Designing a minibinder against a Salibacterium acetyltransferase

A loop phenylalanine, surrounded in sequence by acidic residues, marks this site on an acetyltransferase (GNAT) family protein from Salibacterium.

Target sequence: MEELFDEEDVRSVFFLIRQLRPRLHEEEYIKAVRRMQQEGYRLFAWKEEGTFTAAAGLRFQENLYNGRHVWLDDFVTDERKRSQGIGRKALSDIESFAALHGAERVVLSSGLERTQAHSFYENKMNYGKKSFVFTSARLDEKGGRQ

Starting minibinder, 69 residues: MSEEMKKLLEKMNPEDRIIAKRIIDWIGYLAYLLINGYKEMSPEEWESIKEQSQRLQRKLQKIVKKYQQ

Predicted starting complex, target first:
């Protein structure tokens, strides 16, 4: 488990992030991560044999519903390596790190179409479904990127 | 954290300060892992954590140099 800080590091995992966000351009990604890092976003990665195989972006938050928690904004394992237990290890490392820093839970949302991810969270990691996530239309009404 | 580093952090612009503080925090976490996980750690895992810590210290020093006079 490594935390990624500067632009070179952030760029080094773009090939993984693009598997999760396939329409994201590299420079847009870097600018967004660098901005989000100023607002509490933290980016992590896992290596196997000198190659990054998973990445996670997360925030430490507190709200009335979840208490003190980590929100896992982005989580991806290399699609070529998904059946090798990399996701379980990475999420277990996040949970241990979060607990040491006083978080009571790890919380995430997953797109409705991501049925393999849903099975991983529920059946492999014993996460519960607790609420729906509702999203407005784009506030500018222009048919934005999605 | 040393008083010298606290003074340097106060001189940093907000972006560099946040990154420097995160690097310092992560180096501390790596030290915690070495102290508390050493019995279950392979030589390869120990060396990987040491190399990561050394790399982070170099990244931190690059930031610090911008504010040293």
């Amino acid at each position: 488990m490594e935390e990624l800080f500067d632009e070179e590091d952030v760029r080094s995992v773009f090939f993984l992030i693009r598997q999760l966000r396939p329409r994201l351009h590299e420079e847009e990604y870097i600018k967004a991560v660098r901005r989000m890092q100023q607002e509490g976003y933290r980016l992590f990665a896992w290596k196997e044999e000198g190659t990054f195989t998973a990445a996670a972006g997360l925030r430490f938050q507190e709200n009335l519903y979840n208490g003190r928690h980590v929100w896992l904004d982005d989580f991806v394992t290399d699609e070529r390596k998904r059946s090798q237990g990399i996701g379980r290890k990475a999420l277990s490392d996040i949970e241990s790190f979060a607990a040491l820093h006083g978080a009571e839970r790890v919380v995430l949302s997953s797109g409705l179409e991501r049925t393999q991810a849903h099975s991983f969270y529920e059946n492999k990691m014993n996460y519960g479904k607790k609420s729906f996530v509702f999203t407005s239309a784009r506030l500018d009404e222009k048919g934005g990127r999605q | 954290m040393s008083e010298e580093m606290k003074k340097l952090l106060e001189k940093m612009n907000p972006e560099d300060r946040i990154i420097a503080k995160r690097i310092i925090d992560w180096i501390g976490y790596l030290a915690y892992l070495l102290i508390n996980g050493y019995k279950e750690m392979s030589p390869e895992e120990w060396e990987s954590i040491k190399e990561q810590s050394q790399r982070l210290q170099r990244k931190l020093q690059k930031i610090v140099k911008k504010y040293q006079q």

That phenylalanine is target F5, and the binder faces it with helices 2 and 3. All structures and changes in binding here are computed, not measured. Each round makes substitutions in the template, the best binder so far, and they carry forward only where stated.

Problem 1. Consider I23L, L56H and K59Q. Do they raise, lower or preserve binding?

Solution. They preserve predicted binding. Binder positions 23 and 56 still touch target F5, and H56 also reaches target E2. Binder Q59 replaces lysine's salt bridges to target D6 and D9 with hydrogen bonds, suggesting that a neutral donor can serve these acids.

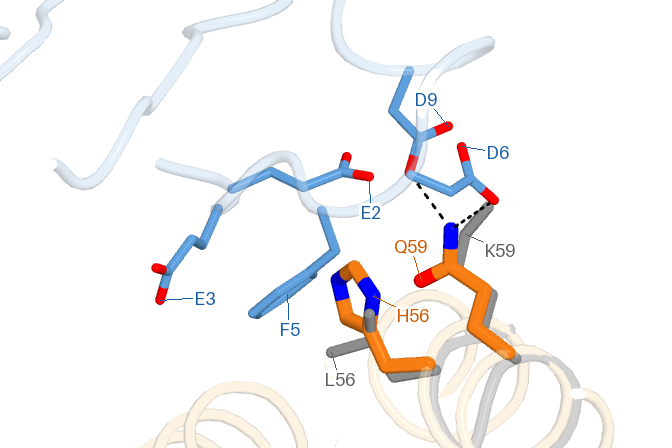
K59Q and L56H near target E2, F5, D6 and D9, with old side chains gray, new ones orange and target residues blue. In every panel, a dashed line is a polar contact in that particular model; only those that persist from model to model count as bonds in the text.

Problem 2. If the template acquires I23R, Q52V and K59R, which way does binding move?

Solution. Sharply downward, most likely, and no reliable complex emerges. Arginine at binder 23 puts charge beside target F5, while valine at 52 lacks a side-chain group to hydrogen-bond with the target M1 backbone. Either might hurt, but no substitution is isolated.

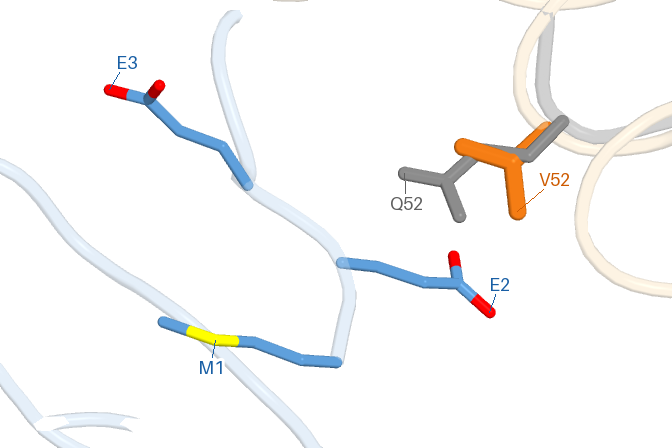
Q52V laid onto the template's pose, beside target M1, E2 and E3.

Problem 3. How would you describe the impact of Y29T on binding?

Solution. Negative, by prediction. Binder Y29, on helix 2, lies against target F97, L100 and H101. Threonine keeps F97 and hydrogen-bonds to H101 but misses L100, so it probably covers too little of this target helix.

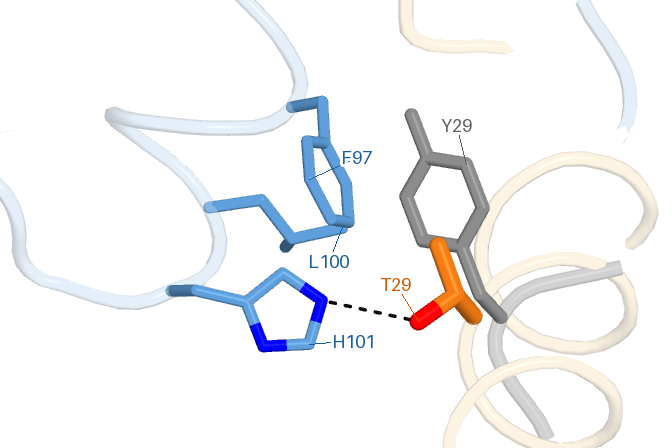
Y29T beside target F97, L100 and H101.

Problem 4. If we make W26K, do we lose affinity?

Solution. Yes, predicted affinity falls steeply. Binder W26, on helix 2, spans target M1, E2, E3, F5, F44 and F97. With lysine, the binder's placement becomes uncertain. The nearby acids apparently cannot compensate for putting a charge among aromatic rings.

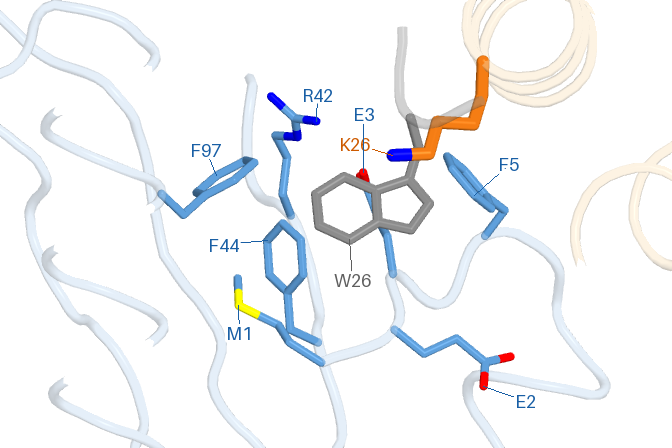
W26K among target M1, F5, F44 and F97.

Problem 5. Does I19Y cost us anything in binding?

Solution. No, modelled binding holds. Binder I19 touches target F5, whereas tyrosine leans on target Q37 and hydrogen-bonds to it. The exchange seems roughly even.

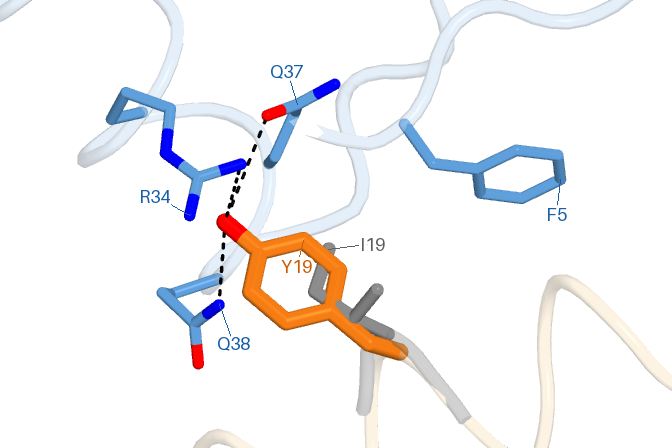
I19Y near target F5, R34, Q37 and Q38.

Problem 6. Does Y29N strengthen binding?

Solution. No, predicted binding becomes much weaker, with no trustworthy bound arrangement. Small, polar asparagine presumably cannot replace a ring against target F97, L100 and H101. It fares worse than threonine, which at least offers a methyl group.

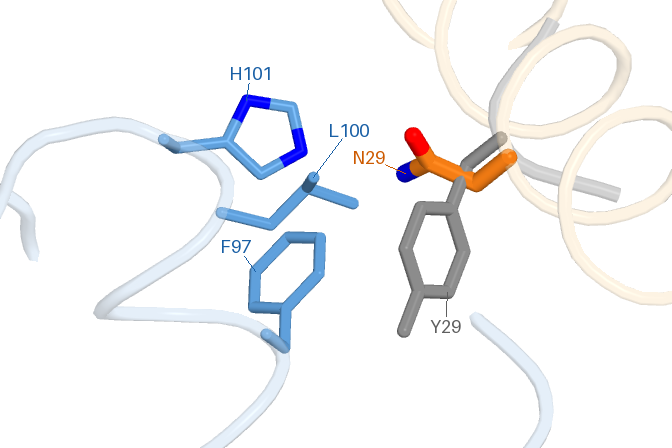
Y29N facing target F97, L100 and H101.

Problem 7. Consider R22M with D25L. Is binding raised, lowered or preserved?

Solution. Greatly lowered, in a prediction that leaves the docking unresolved. Methionine removes binder R22's positive charge near target R42, but leucine removes binder D25's salt bridge to that same arginine. The missing bridge is a plausible cause, though untested alone.

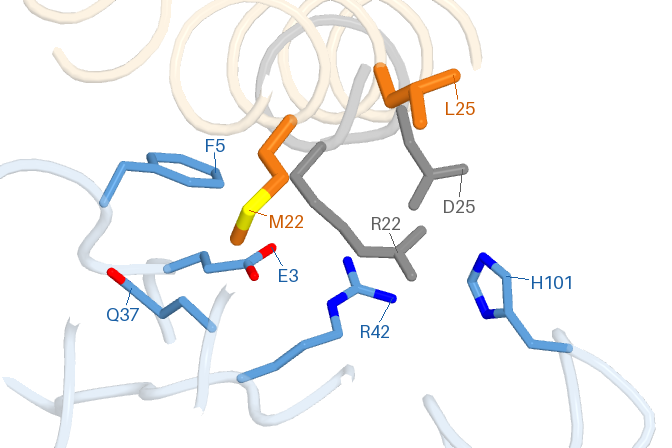
R22M and D25L near target F5, R42 and H101.

Problem 8. Suppose the template acquires I23R and Q52M. Where does binding go?

Solution. Far downward, most likely, with no dependable structure to inspect. As in round 2, arginine replaces a hydrophobic neighbor of target F5, and binder 52 loses its amide beside target M1. The two explanations remain entangled.

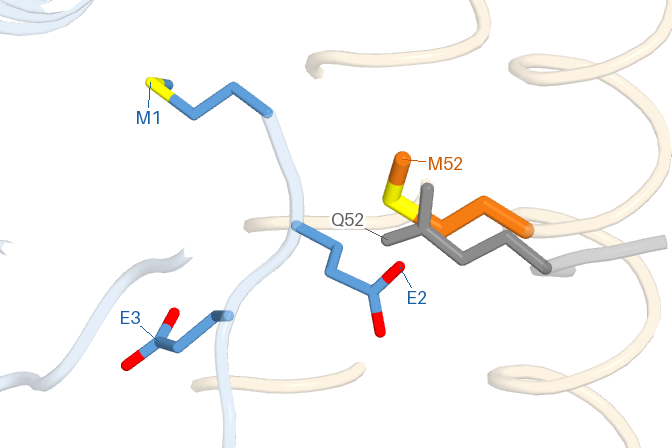
Q52M beside target M1, E2 and E3.

Problem 9. What impact does R22H have on binding?

Solution. A strongly positive one is predicted, and H22 enters the template. Binder R22 touches target F5 and R42, bringing like charges together. Histidine sits against target G40 and R42 and, being mostly neutral, probably relieves the repulsion. Binder D25 also gains target H101, while binder W26 leaves target E2 and F5.

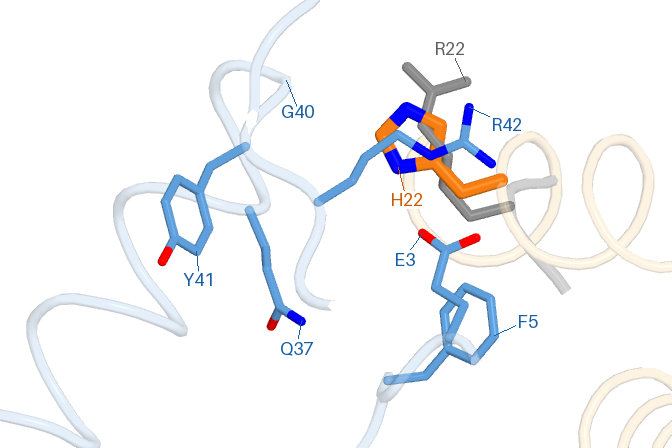
R22H near target F5, G40, Y41 and R42.

Problem 10. If we make E15T, H22Q and I23W, do we lose affinity?

Solution. Yes, computed affinity drops sharply. Binder T15 keeps target Q38 and binder W23 keeps target F5, but Q22 leaves target G40 and R42 for F5 and the Q37 backbone. Losing histidine's fit may be responsible, although tryptophan's bulk could contribute.

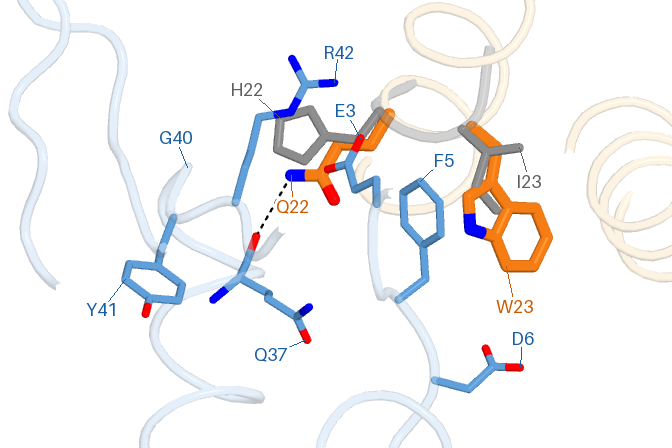
H22Q and I23W near target F5, Q37, G40 and R42.

Problem 11. Do E15D and Y32H cost any binding?

Solution. No cost is predicted. Binder D15 still meets target Q38, and binder H32 still rests on target L100. These two ends of the helix 2 contact surface appear to accept smaller side chains of related chemistry.

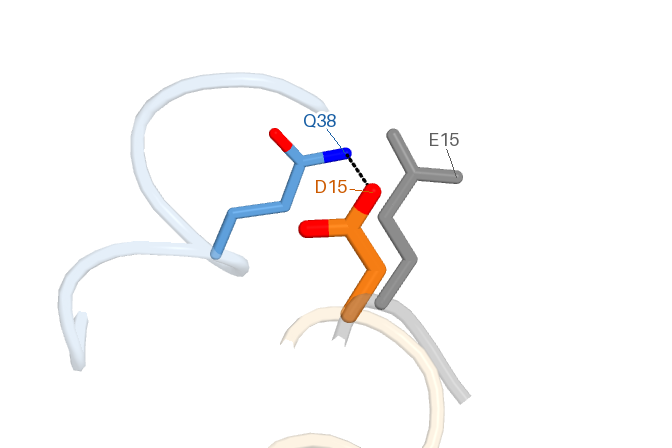
E15D beside target Q38.

Problem 12. Do W26F and L56V strengthen binding?

Solution. Yes, predicted binding strengthens, and both join the template. Binder F26 keeps target M1, E3 and F44, gives up F97 and picks up E2 and F5. Binder V56 stays on target F5, which binder H22 now touches too. Smaller hydrophobic groups may let the helices settle around that ring, but neither substitution can claim sole credit.

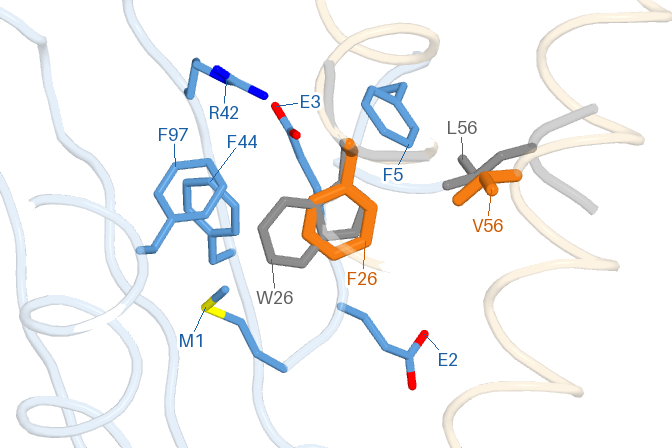
W26F and L56V among target M1, F5, F44 and F97.

Problem 13. Consider I18T, Q54E and K65D. Do they raise, lower or preserve binding?

Solution. They preserve it in the model. Binder T18 keeps isoleucine's contact with target Q38 and adds a hydrogen bond, perhaps merely replacing one to water. Binder 54 and 65, on helix 3, have no lasting target contact before or after.

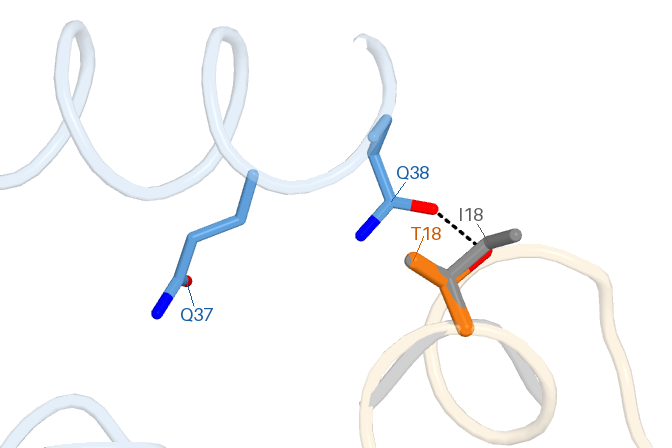
I18T beside target Q37 and Q38.

Problem 14. If the template takes on Y29F and R55K, which way does binding move?

Solution. Downward, by prediction. Binder F29 keeps target F97 and L100 but loses M1. Binder K55 still pairs with target E2, yet loses arginine's links to target D9 and the E3 backbone and approaches positive target K47. Both substitutions plausibly loosen the hold on the target's N-terminal segment.

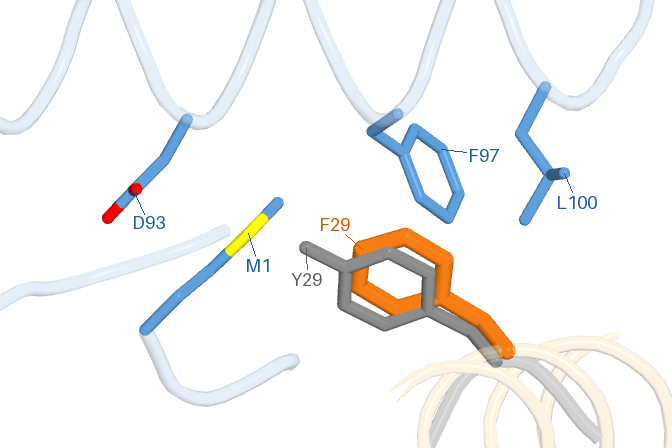
Y29F near target M1, D93, F97 and L100.

Problem 15. How would you describe the impact of I18T with I23M?

Solution. Negligible for predicted binding. Binder T18 again hydrogen-bonds to target Q38, and binder M23 takes over isoleucine's contact with target F5. A flexible nonpolar side chain seems adequate there.

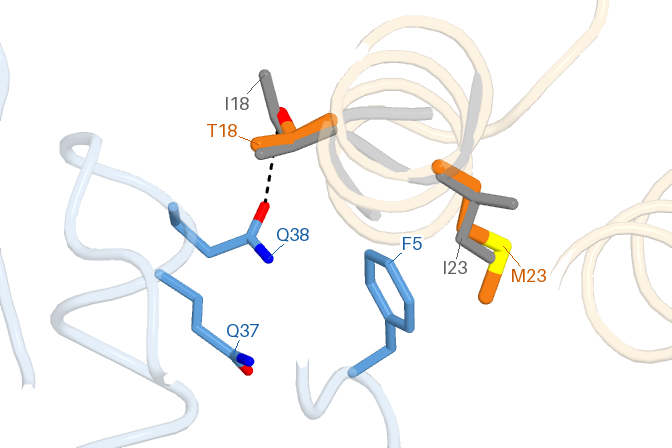
I18T and I23M near target F5, Q37 and Q38.

Problem 16. If we make H22Y, F26W and Q52Y, do we lose affinity?

Solution. Yes, a large loss is expected. Binder Y22 retains target F5 and R42 but loses a backbone hydrogen bond with R42. Binder W26 only grazes target M1, abandoning phenylalanine's broad contacts, and binder Y52 bonds to the target backbone at E3 instead of M1. Since tryptophan fits earlier templates, combined crowding is a reasonable inference.

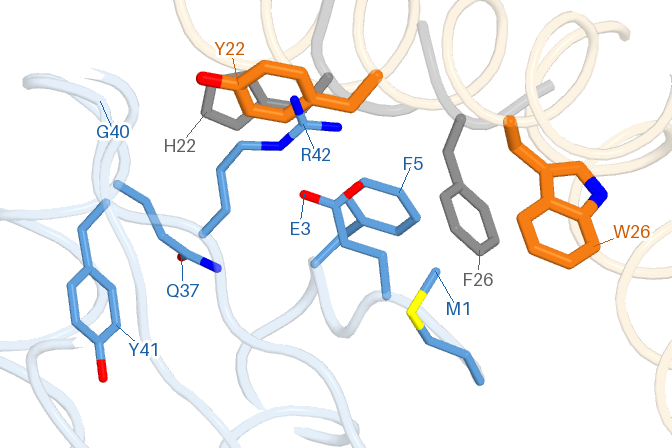
F26W and H22Y near target M1, E3, F5 and R42.

Problem 17. Do F26M, G37K and Q52N cost us anything?

Solution. No, predicted binding improves, and all three enter the template. Binder M26 releases target M1 and E2, keeps E3, F5 and F44, and adds F97, perhaps by flexing between the rings. Binder N52 preserves glutamine's hydrogen bond to the target M1 backbone, while binder 37 has no stable contact either way. Their separate contributions are unknown.

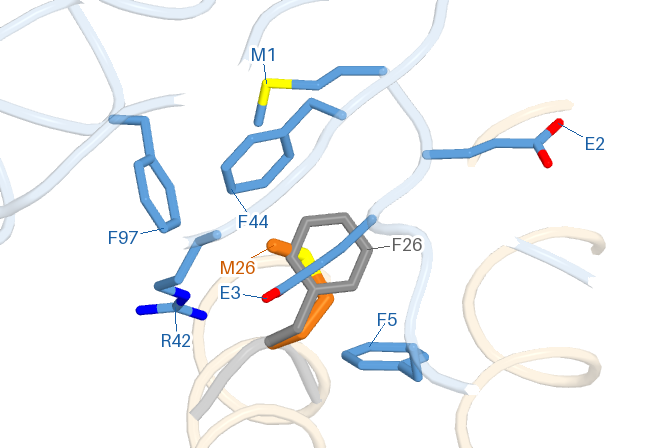
F26M among target E3, F5, F44 and F97.

Problem 18. Does E15Q strengthen binding?

Solution. No, computed binding stays about the same. Binder E15 forms a salt bridge with target R34 and contacts Q38. Glutamine still touches both and hydrogen-bonds to target Q37 and Q38, which may offset the lost charge pair.

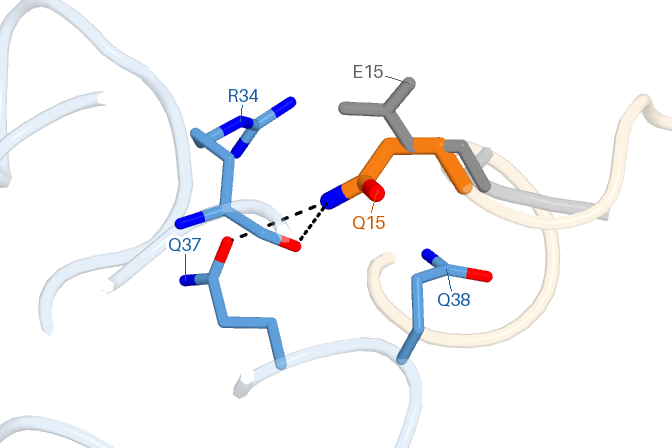
E15Q beside target R34, Q37 and Q38.

Problem 19. Consider R55L. Does it raise, lower or preserve binding?

Solution. It lowers predicted binding. Binder R55, on helix 3, forms salt bridges with target E2 and D9 and hydrogen-bonds to the E3 backbone. Leucine only brushes E2, so this acidic patch appears to need a charged donor.

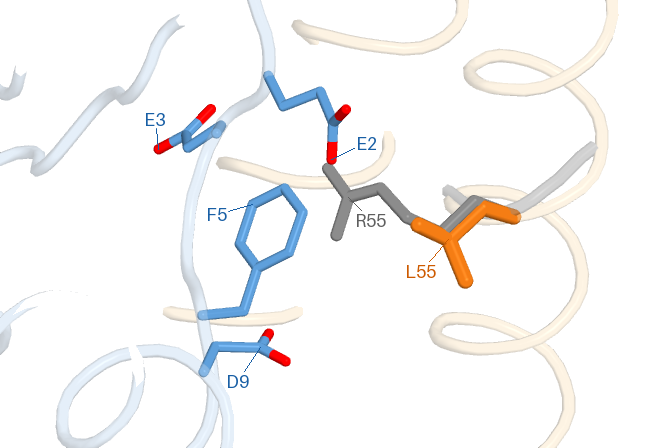
R55L near target E2, E3, F5 and D9.

The best design comes from round 17 and is predicted to bind far better than the start. It carries R22H, W26M, G37K, Q52N and L56V.

Final sequence: MSEEMKKLLEKMNPEDRIIAKHIIDMIGYLAYLLINKYKEMSPEEWESIKENSQRVQRKLQKIVKKYQQ

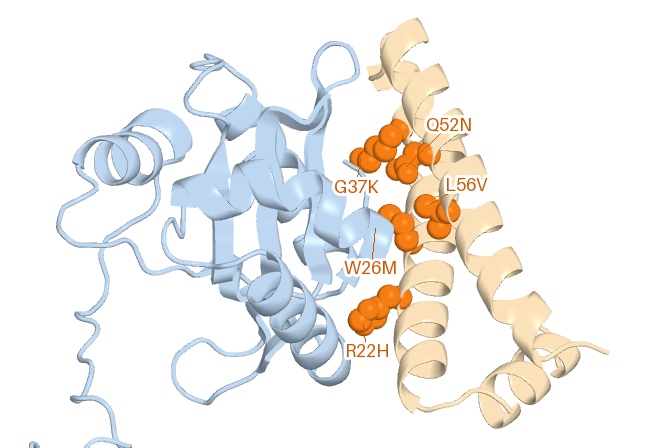
The final complex, with the target pale blue, the binder pale orange and side chains that differ from the start as orange spheres.

Against this target, the predictions favor a nonpolar center of moderate bulk: methionine or phenylalanine at binder 26 against target F5 and F44, with aliphatic side chains at binder 23 and 56. They favor tyrosine at binder 29 over target F97 and L100, and histidine at binder 22 beside target R42, the clearest single gain. The favored design also keeps an acid at binder 25 for target R42, an amide at 52 for the target M1 backbone, and arginine at 55 for target E2 and D9. Binder 15, 18, 19, 32 and 59 appear more forgiving.

The predictions argue against lysine at binder 26, arginine at 22, small polar residues at 29 and leucine at 55. Less certainly, because the substitutions come in groups, they also disfavor arginine at 23, removing the acid at 25, and enlarging 22, 26 and 52 together.